# Designing a minibinder for an Asp23/Gls24 family protein

The target is an Asp23/Gls24 family envelope stress response protein from Chloroflexota.

Target sequence: MRMPKASAIQPQHGSHPLGKIEVLPNAIHSIAVEAALACYGVLGIASPHLRNGQAVILTPEQRNQGVRIQIHNEQLTIDVYVALEYGLRISEIAHNIMSAIKFSVEKMLGTPVTQVNVNVQGLIHGPGLTEKK

Starting binder: PTREEIKARAAEIKEEAESVEEMIERAKEFLGPDRVRFSFSQVDGGYFFYAFYKPPGVEDFDPREADPELVLIEYELSN

In silico complex, binder last:
């Protein structure tokens, strides 16, 4: 676990409650989803919750459920849940995902993103195949 | 395996492996593919890999809210 560091958040018109982010616009979630799906090696956005021990790839209508955004002590944390292709250099894929999300969200918000987490729910052999043998 | 055995083996894997991919593969070989979860974190210019033990019978496993005692590997990446 990484310790968060406090950072200043510059208020804008239409500011919203800090801390728990239950009312943030779906636009932020959609930006993060789009950024992640554009990265090479990402097979889909996954549920934060496994089913029978396996990743659940979300439908287009459900994809925002695979992104969590939290503000705590003025620190913005973004979690994305993904399924990645087995056999690739996943550390590079994850780094690209985190960079793409951070860049796209910071551009929209005009404020820093403190932390991005990529939670890999599964590694899948080729398109649509399960990891299990 | 006991918690102590799991922690000891995870420490060996972290020390011996040459890549994150090898860490994952070895952890899965030891515990089974359904017992290891992993995530990456970027914060304050640091970049980290985490491997977690997923206990049997836990269907609703969320790495973000996982018990810290379930962390098998915490590894700082240099890229």
């Amino acid at each position: 676990m990484r310790m968060p560091k406090a950072s200043a958040i510059q208020p804008q018109h239409g500011s919203h409650p800090l801390g728990k982010i239950e009312v943030l616009p779906n636009a932020i979630h959609s930006i993060a989803v789009e950024a992640a799906l554009a990265c090479y090696g990402v097979l889909g956005i996954a549920s934060p919750h496994l089913r029978n021990g396996q990743a659940v790839i979300l439908t287009p209508e459900q994809r925002n459920q695979g992104v969590r955004i939290q503000i705590h002590n003025e620190q913005l944390t973004i979690d994305v849940y993904v399924a990645l292709e087995y056999g690739l250099r996943i550390s590079e894929i994850a780094h690209n995902i985190m960079s793409a999300i951070k860049f796209s969200v910071e551009k929209m918000l005009g404020t820093p993103v403190t932390q991005v987490n990529v939670n890999v729910q599964g590694l899948i052999h080729g398109p649509g195949l399960t990891e299990k043998k | 395996p006991t918690r102590e055995e799991i922690k000891a083996r995870a420490a060996e894997i972290k020390e011996e492996a040459e890549s994150v991919e090898e860490m994952i593969e070895r952890a899965k070989e030891f515990l089974g593919p359904d017992r290891v979860r992993f995530s990456f974190s970027q914060v304050d210019g640091g970049y980290f890999f985490y491997a977690f033990y997923k206990p049997p019978g836990v269907e609703d496993f969320d790495p973000r809210e996982a018990d810290p005692e379930l962390v098998l590997i915490e590894y700082e990446l240099s890229n």

All structures and outcomes here are computational predictions, with no experimental measurement behind them.

## The binder's first strand and its surroundings

How does the binder edit Phe40Tyr compare with the parent, meaning the best design so far?

Result: The mutant ranks about the same, so the starting design remains the parent. Either ring rests against target Ile90, Ser91, Ala94, Met98 and Val120, while the backbone pairs with target Val118. The new hydroxyl hydrogen-bonds to target Ser91, but binder Tyr47 trades its bonds to the backbone of target Ser91 and His95 for the His95 side chain. These changes may cancel.

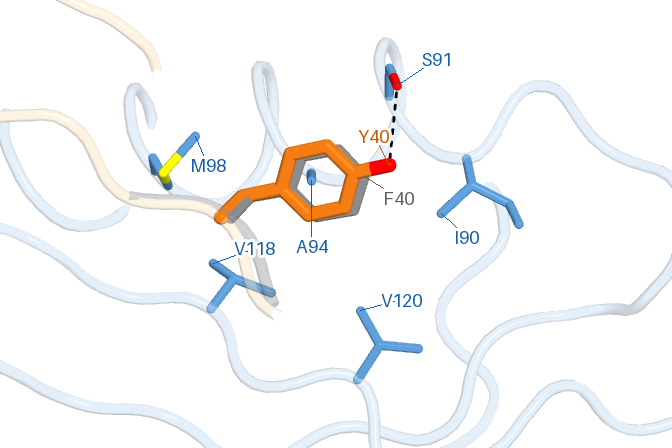
Phe40Tyr (old side chain gray, new orange) is shown with target Ile90, Ser91, Ala94, Met98, Val118 and Val120 (blue). Here and below, any dashes link polar atoms that lie close in one sampled model; some don't hold up in repeat predictions, and the text doesn't count them.

What follows from Asp44Glu+Tyr50Phe?

Result: The pair is computed to be neutral and is not kept. Either acid at binder loop position 44 only grazes target Thr114, and position 50 makes no lasting target contact with either ring.

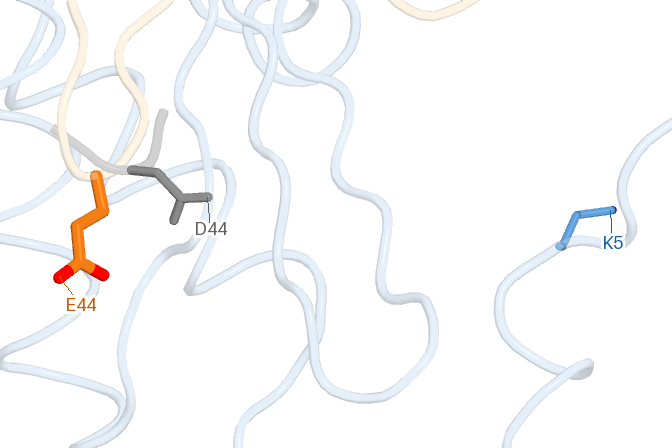
Asp44Glu is shown with target Lys5.

How does Val20Trp+Tyr50Glu fare?

Result: This mutant is expected to be a much weaker binder. In the binder's second helix, Trp20 reaches target Ser91, but neighboring Glu21 loses its hydrogen bond to the backbone of target Ile90. The bulky indole may crowd the helix, or binder Glu50, though clear of the target, may destabilize its own strand.

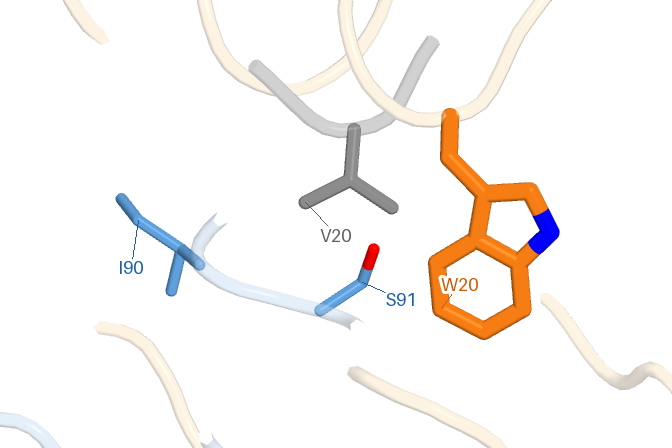
Val20Trp appears with target Ile90 and Ser91.

Where does Phe38His+Arg64Lys rank?

Result: It ranks worse than the parent. Binder His38 preserves backbone pairing with target Val120, and Lys64 keeps the salt bridge to target Asp79 while adding a hydrogen bond to target Gln70. Binder Asp62 loses its bond to target Tyr81, which may contribute, but the contacts offer no clear explanation.

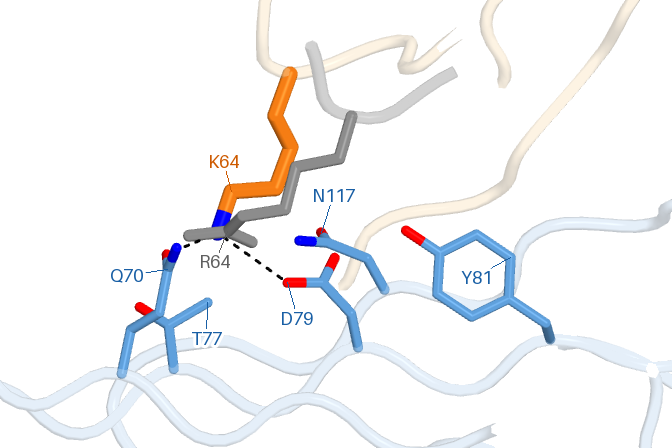
Arg64Lys is drawn with target Gln70, Asp79 and Tyr81.

What does Gln42Thr+Glu74Leu do?

Result: Predicted binding hardly changes, and the parent stays. Like glutamine, binder Thr42 touches target Met98 and pairs with the backbone of target Val116, against which it now also packs. Threonine suits strands, which may explain the tolerance. Binder position 74 remains outside the interface.

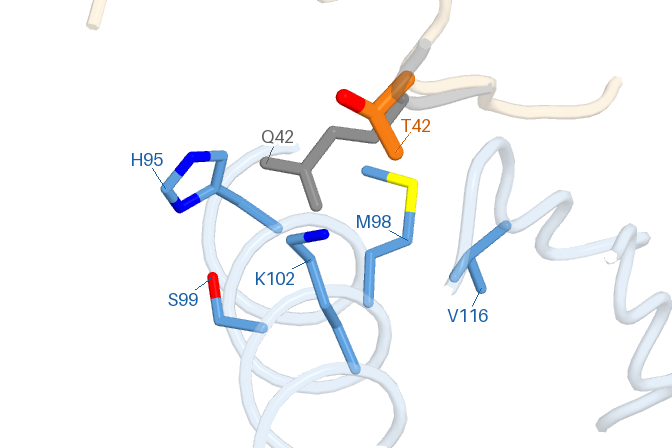
Gln42Thr is shown with target Met98, Lys102 and Val116.

What is the effect of Phe38Asp+Gln42Arg?

Result: The pair is computed to be strongly unfavorable, and no reliable bound arrangement emerges. In the parent, these positions pair with the backbone of target Val120 and Val116. Aspartate is a poor strand former, and arginine brings charge near hydrophobic target Met98, so either could disturb that pairing.

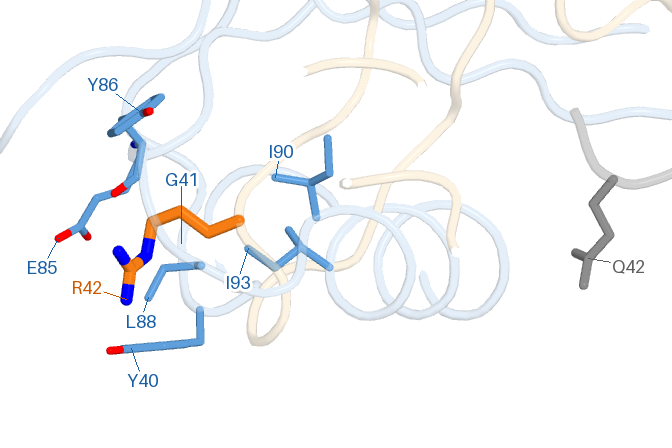
The Gln42Arg mutant is overlaid on the parent's pose, with target residues including Tyr86, Leu88 and Ile90.

## The patch around target Ser91

How does Leu77Tyr, in the binder's third strand, compare?

Result: It ranks better and becomes the parent. Leucine scarcely reaches target Ser91, whereas tyrosine lies against it and hydrogen-bonds to its backbone. Binder Tyr47 meanwhile moves its hydrogen bonding from the backbone of target Ser91 and His95 to target Ser99. This single edit owns the gain, probably because a longer side chain with a polar tip can reach the target helix.

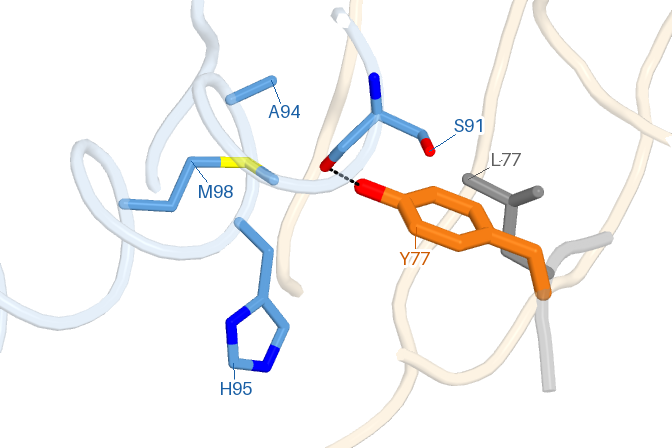
Leu77Tyr appears with target Ser91, Ala94, His95 and Met98.

What does Phe40Tyr+Pro63Ser do on this parent?

Result: A much weaker binder is expected. Binder Tyr40 hydrogen-bonds to target Ser91 but leaves target Val120, and binder Glu21 loses its bond to the Ser91 backbone. Binder Ser63 gains a bond to target Asn119. Since Phe40Tyr alone is neutral in the starting design, losing proline's rigidity is a plausible cause, although Tyr40 might also compete with the newly present Tyr77.

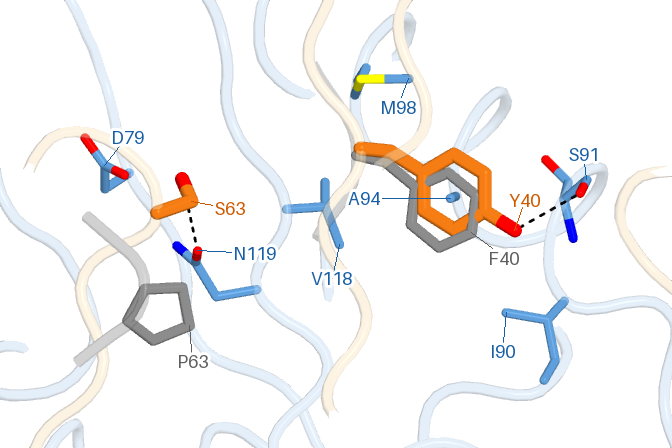
Phe40Tyr+Pro63Ser is shown with target Ile90, Ser91, Met98 and Asn119.

Where does Glu25Val+Phe40Lys rank?

Result: It ranks far worse, and the binder cannot be placed with confidence. The parent's Glu25 lies at the rim near target Tyr86, while its Phe40 fills a largely hydrophobic patch. Replacing that ring with a charge is the likelier cause, though the edits are not separated.

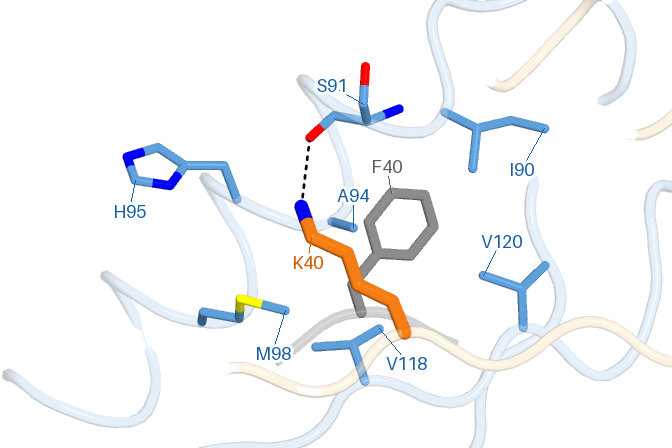
Phe40Lys is drawn with target Ile90, Ala94, Met98 and Val120.

And how does Phe40Arg+Arg64His fare?

Result: This pair is also computed to be highly unfavorable. Binder Arg40 hydrogen-bonds to target His95 but gives up target Ile90, Ser91 and Val120, and binder Tyr77 loses its hold on Ser91. Binder His64 replaces the salt bridge to target Asp79 with a hydrogen bond. Both mutants with a charge at position 40 suggest that this patch prefers an aromatic ring.

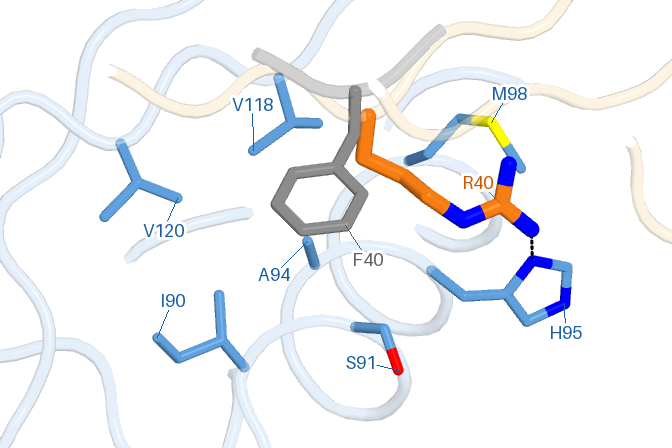
Phe40Arg appears with target Ile90, Ala94, His95 and Met98.

## The rim of the interface

What follows from Arg3Leu+Arg64Ala?

Result: The mutant is expected to be a stronger binder, and both edits carry forward. Binder Arg64 forms a salt bridge with target Asp79 and a hydrogen bond with target Gln70, but also sits near the like charge of target Arg68. Alanine only brushes this surface, so relief from repulsion may outweigh the lost bonds. Binder position 3 has no persistent target contact, though an indirect contribution remains possible.

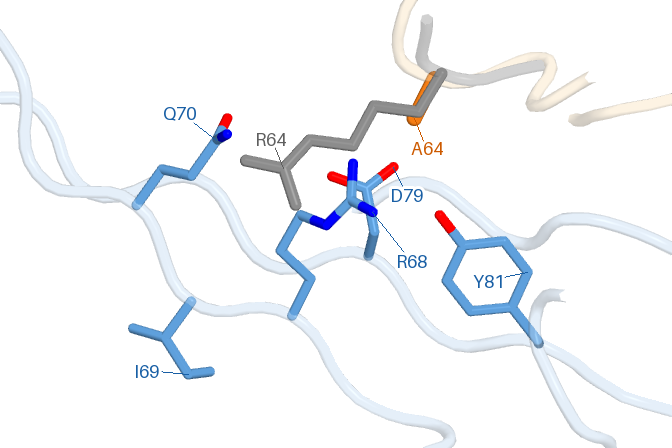
Arg64Ala is shown with target Arg68, Gln70, Asp79 and Tyr81.

How does Lys28Met+Asp34Thr compare?

Result: It ranks level with the parent and is set aside. Binder Met28 settles against target Tyr86, which lysine hardly reaches, but binder Glu25 loses its hydrogen bond to that tyrosine. Binder Thr34 drops a faint contact with target Gly53. Gains and losses seem to balance.

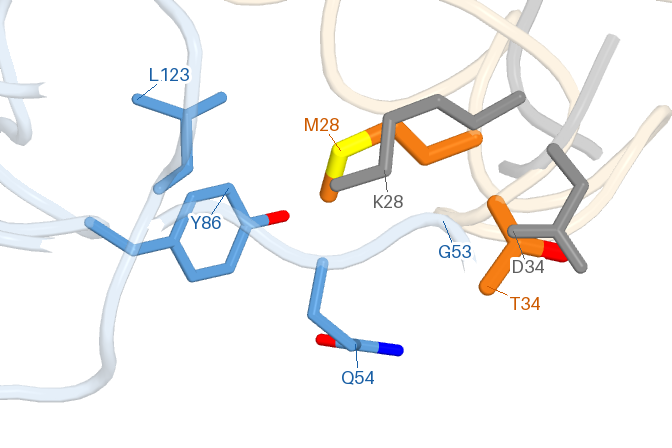
Lys28Met+Asp34Thr is drawn with target Gly53, Gln54, Tyr86 and Leu123.

What is the effect of Lys28Leu+Ser41Trp?

Result: The pair is computed to be favorable and joins the parent. Binder Leu28 meets target Leu123, while Trp41 exchanges serine's hydrogen bond to target Asn117 for packing against target Met3 and Asn117. The binder shifts, and its Arg37 now bonds to the backbone of target Gly53 and Gln121. Added hydrophobic contact plausibly helps, but neither edit can take the credit alone.

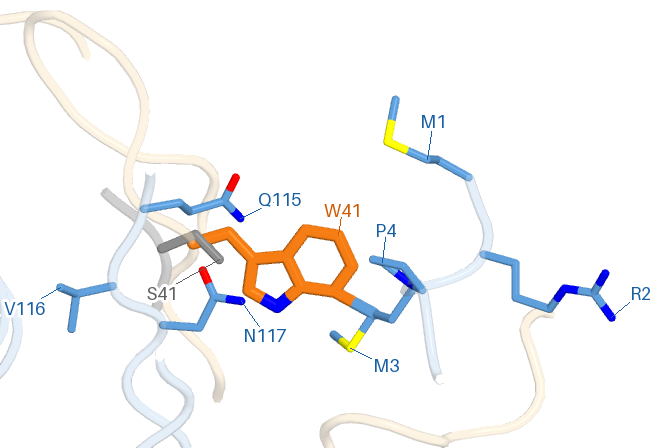
Ser41Trp appears with target Met3, Gln115 and Asn117.

## The binder's long loop and first strand

What does Asp60Ile+Glu65Leu do?

Result: The mutant is expected to be a weaker binder. Binder Ile60 still touches target His49 but cannot reproduce aspartate's hydrogen bonds to that histidine and the backbone of target Leu50. Binder Leu65 forfeits the salt bridge to target Arg68. These polar partners appear better served by acids than by hydrocarbon side chains.

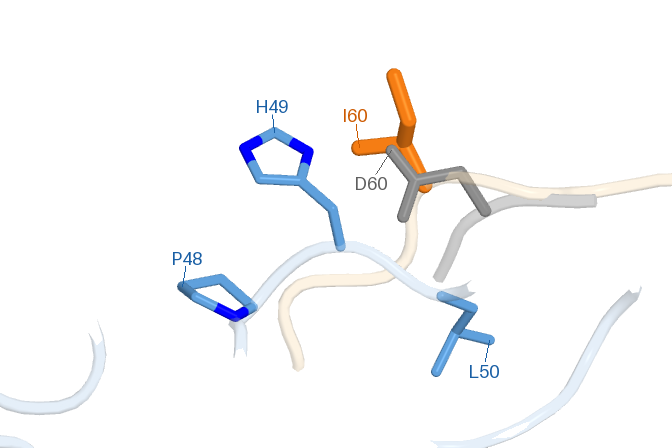
Asp60Ile is shown with target Pro48, His49 and Leu50.

Where does Ser39Met+Ala64Gly rank?

Result: It ranks far worse. Binder Met39 leans on target Asn119 without serine's hydrogen bond, and Gly64 loses alanine's light contacts. Binder Glu59 and Asp60 also lose bonds to the backbone of target Gly53 and Leu50, respectively. Extra bulk on the strand, extra flexibility in the loop, or both could be responsible.

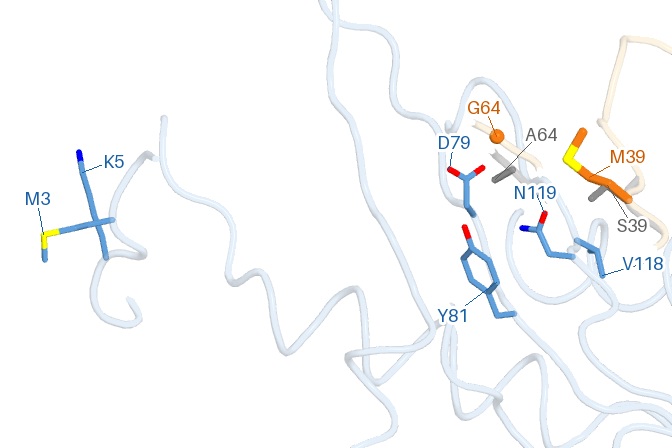
Ser39Met+Ala64Gly is drawn with target Lys5, Asp79, Tyr81 and Asn119.

How does Ser39Asn+Gln42Lys fare?

Result: The combination is computed to be strongly unfavorable. Binder Asn39 still hydrogen-bonds to target Asn119. Binder Lys42 keeps its backbone pairing but loses glutamine's packing against target Met98, Gln115 and Val116. The binder shifts, and its Arg37 releases target Gly53 and Gln121. Positive charge at position 42 or bulk at 39 may be at fault, although neither is tested alone.

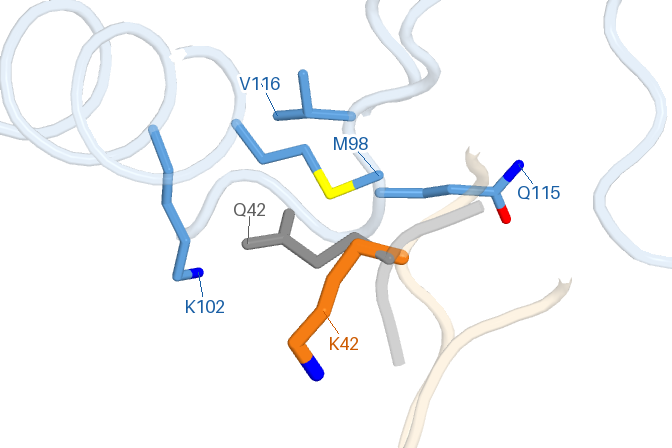
Gln42Lys appears with target Met98, Lys102, Gln115 and Val116.

What follows from Arg37Gly?

Result: This mutant ranks worse. Glycine cannot replace arginine's hydrogen bonds to the backbone of target Gly53 and Gln121. The binder's loop also rearranges its contacts, losing the salt bridge from Glu65 to target Arg68. The arginine therefore seems to help hold both strand and loop in place.

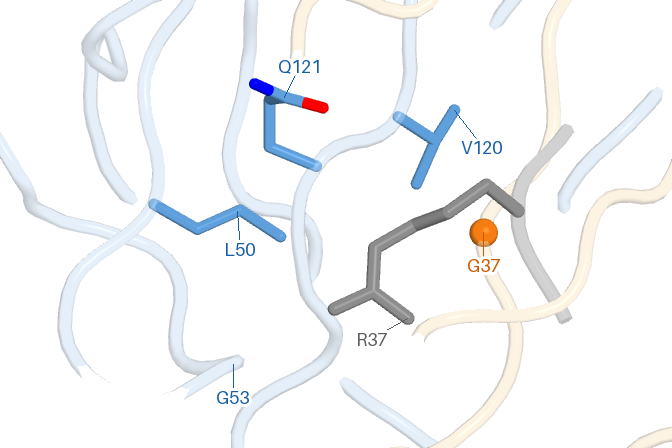
Arg37Gly is shown with target Leu50, Gly53, Val120 and Gln121.

How does Leu28Lys+Glu59Arg compare?

Result: It is expected to be a much weaker binder. Binder Lys28 loses leucine's contact with target Leu123, while Arg59 gives up backbone pairing with target Gly53 and only skims target His49. The binder moves, and its Arg37 loses its bonds to the target backbone. Lost hydrophobic packing and a disturbed loop are both plausible causes.

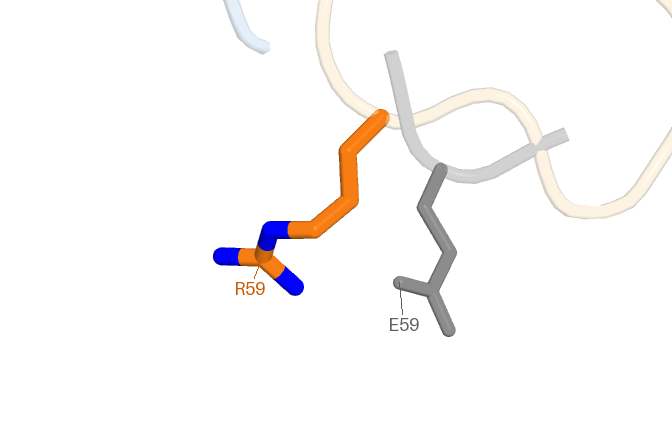
Glu59Arg is shown with the parent overlaid on the mutant's pose and no target residue near enough to draw.

## The whole interface

The best design carries Arg3Leu+Lys28Leu+Ser41Trp+Arg64Ala+Leu77Tyr. It ranks far better than the start, and its interface is predicted with confidence.

Final binder: PTLEEIKARAAEIKEEAESVEEMIERALEFLGPDRVRFSFWQVDGGYFFYAFYKPPGVEDFDPAEADPELVLIEYEYSN

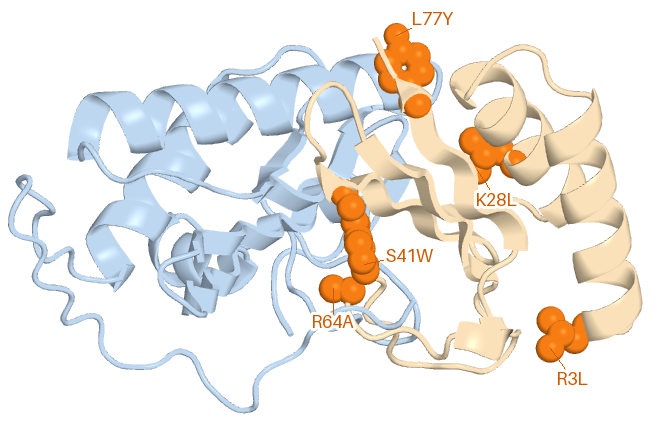
The final complex shows the target in pale blue and the binder in pale orange, with side chains that differ from the start as orange spheres.

The predictions favor a binder strand whose positions 38, 40 and 42 pair with the backbone of target Val120, Val118 and Val116. Along it, they prefer phenylalanine at 40 for the hydrophobic patch, arginine at 37 for the target backbone and, less certainly, phenylalanine at 38, small serine at 39 and uncharged glutamine or threonine at 42.

Around that strand, they favor binder Tyr77 and Glu21 against target Ser91, and Leu28 together with Trp41 against target Leu123 and Met3. The binder's loop does best with Asp60 facing target His49, Asp62 and Glu65 facing target Arg68, and Glu59, Pro63 and Ala64 retained.

The predictions argue against glycine at binder position 37. On the evidence of paired edits, they also discourage charge at 38, 40 or 42, bulk at 20 or 39, and hydrophobic replacements for the acids at 60 and 65.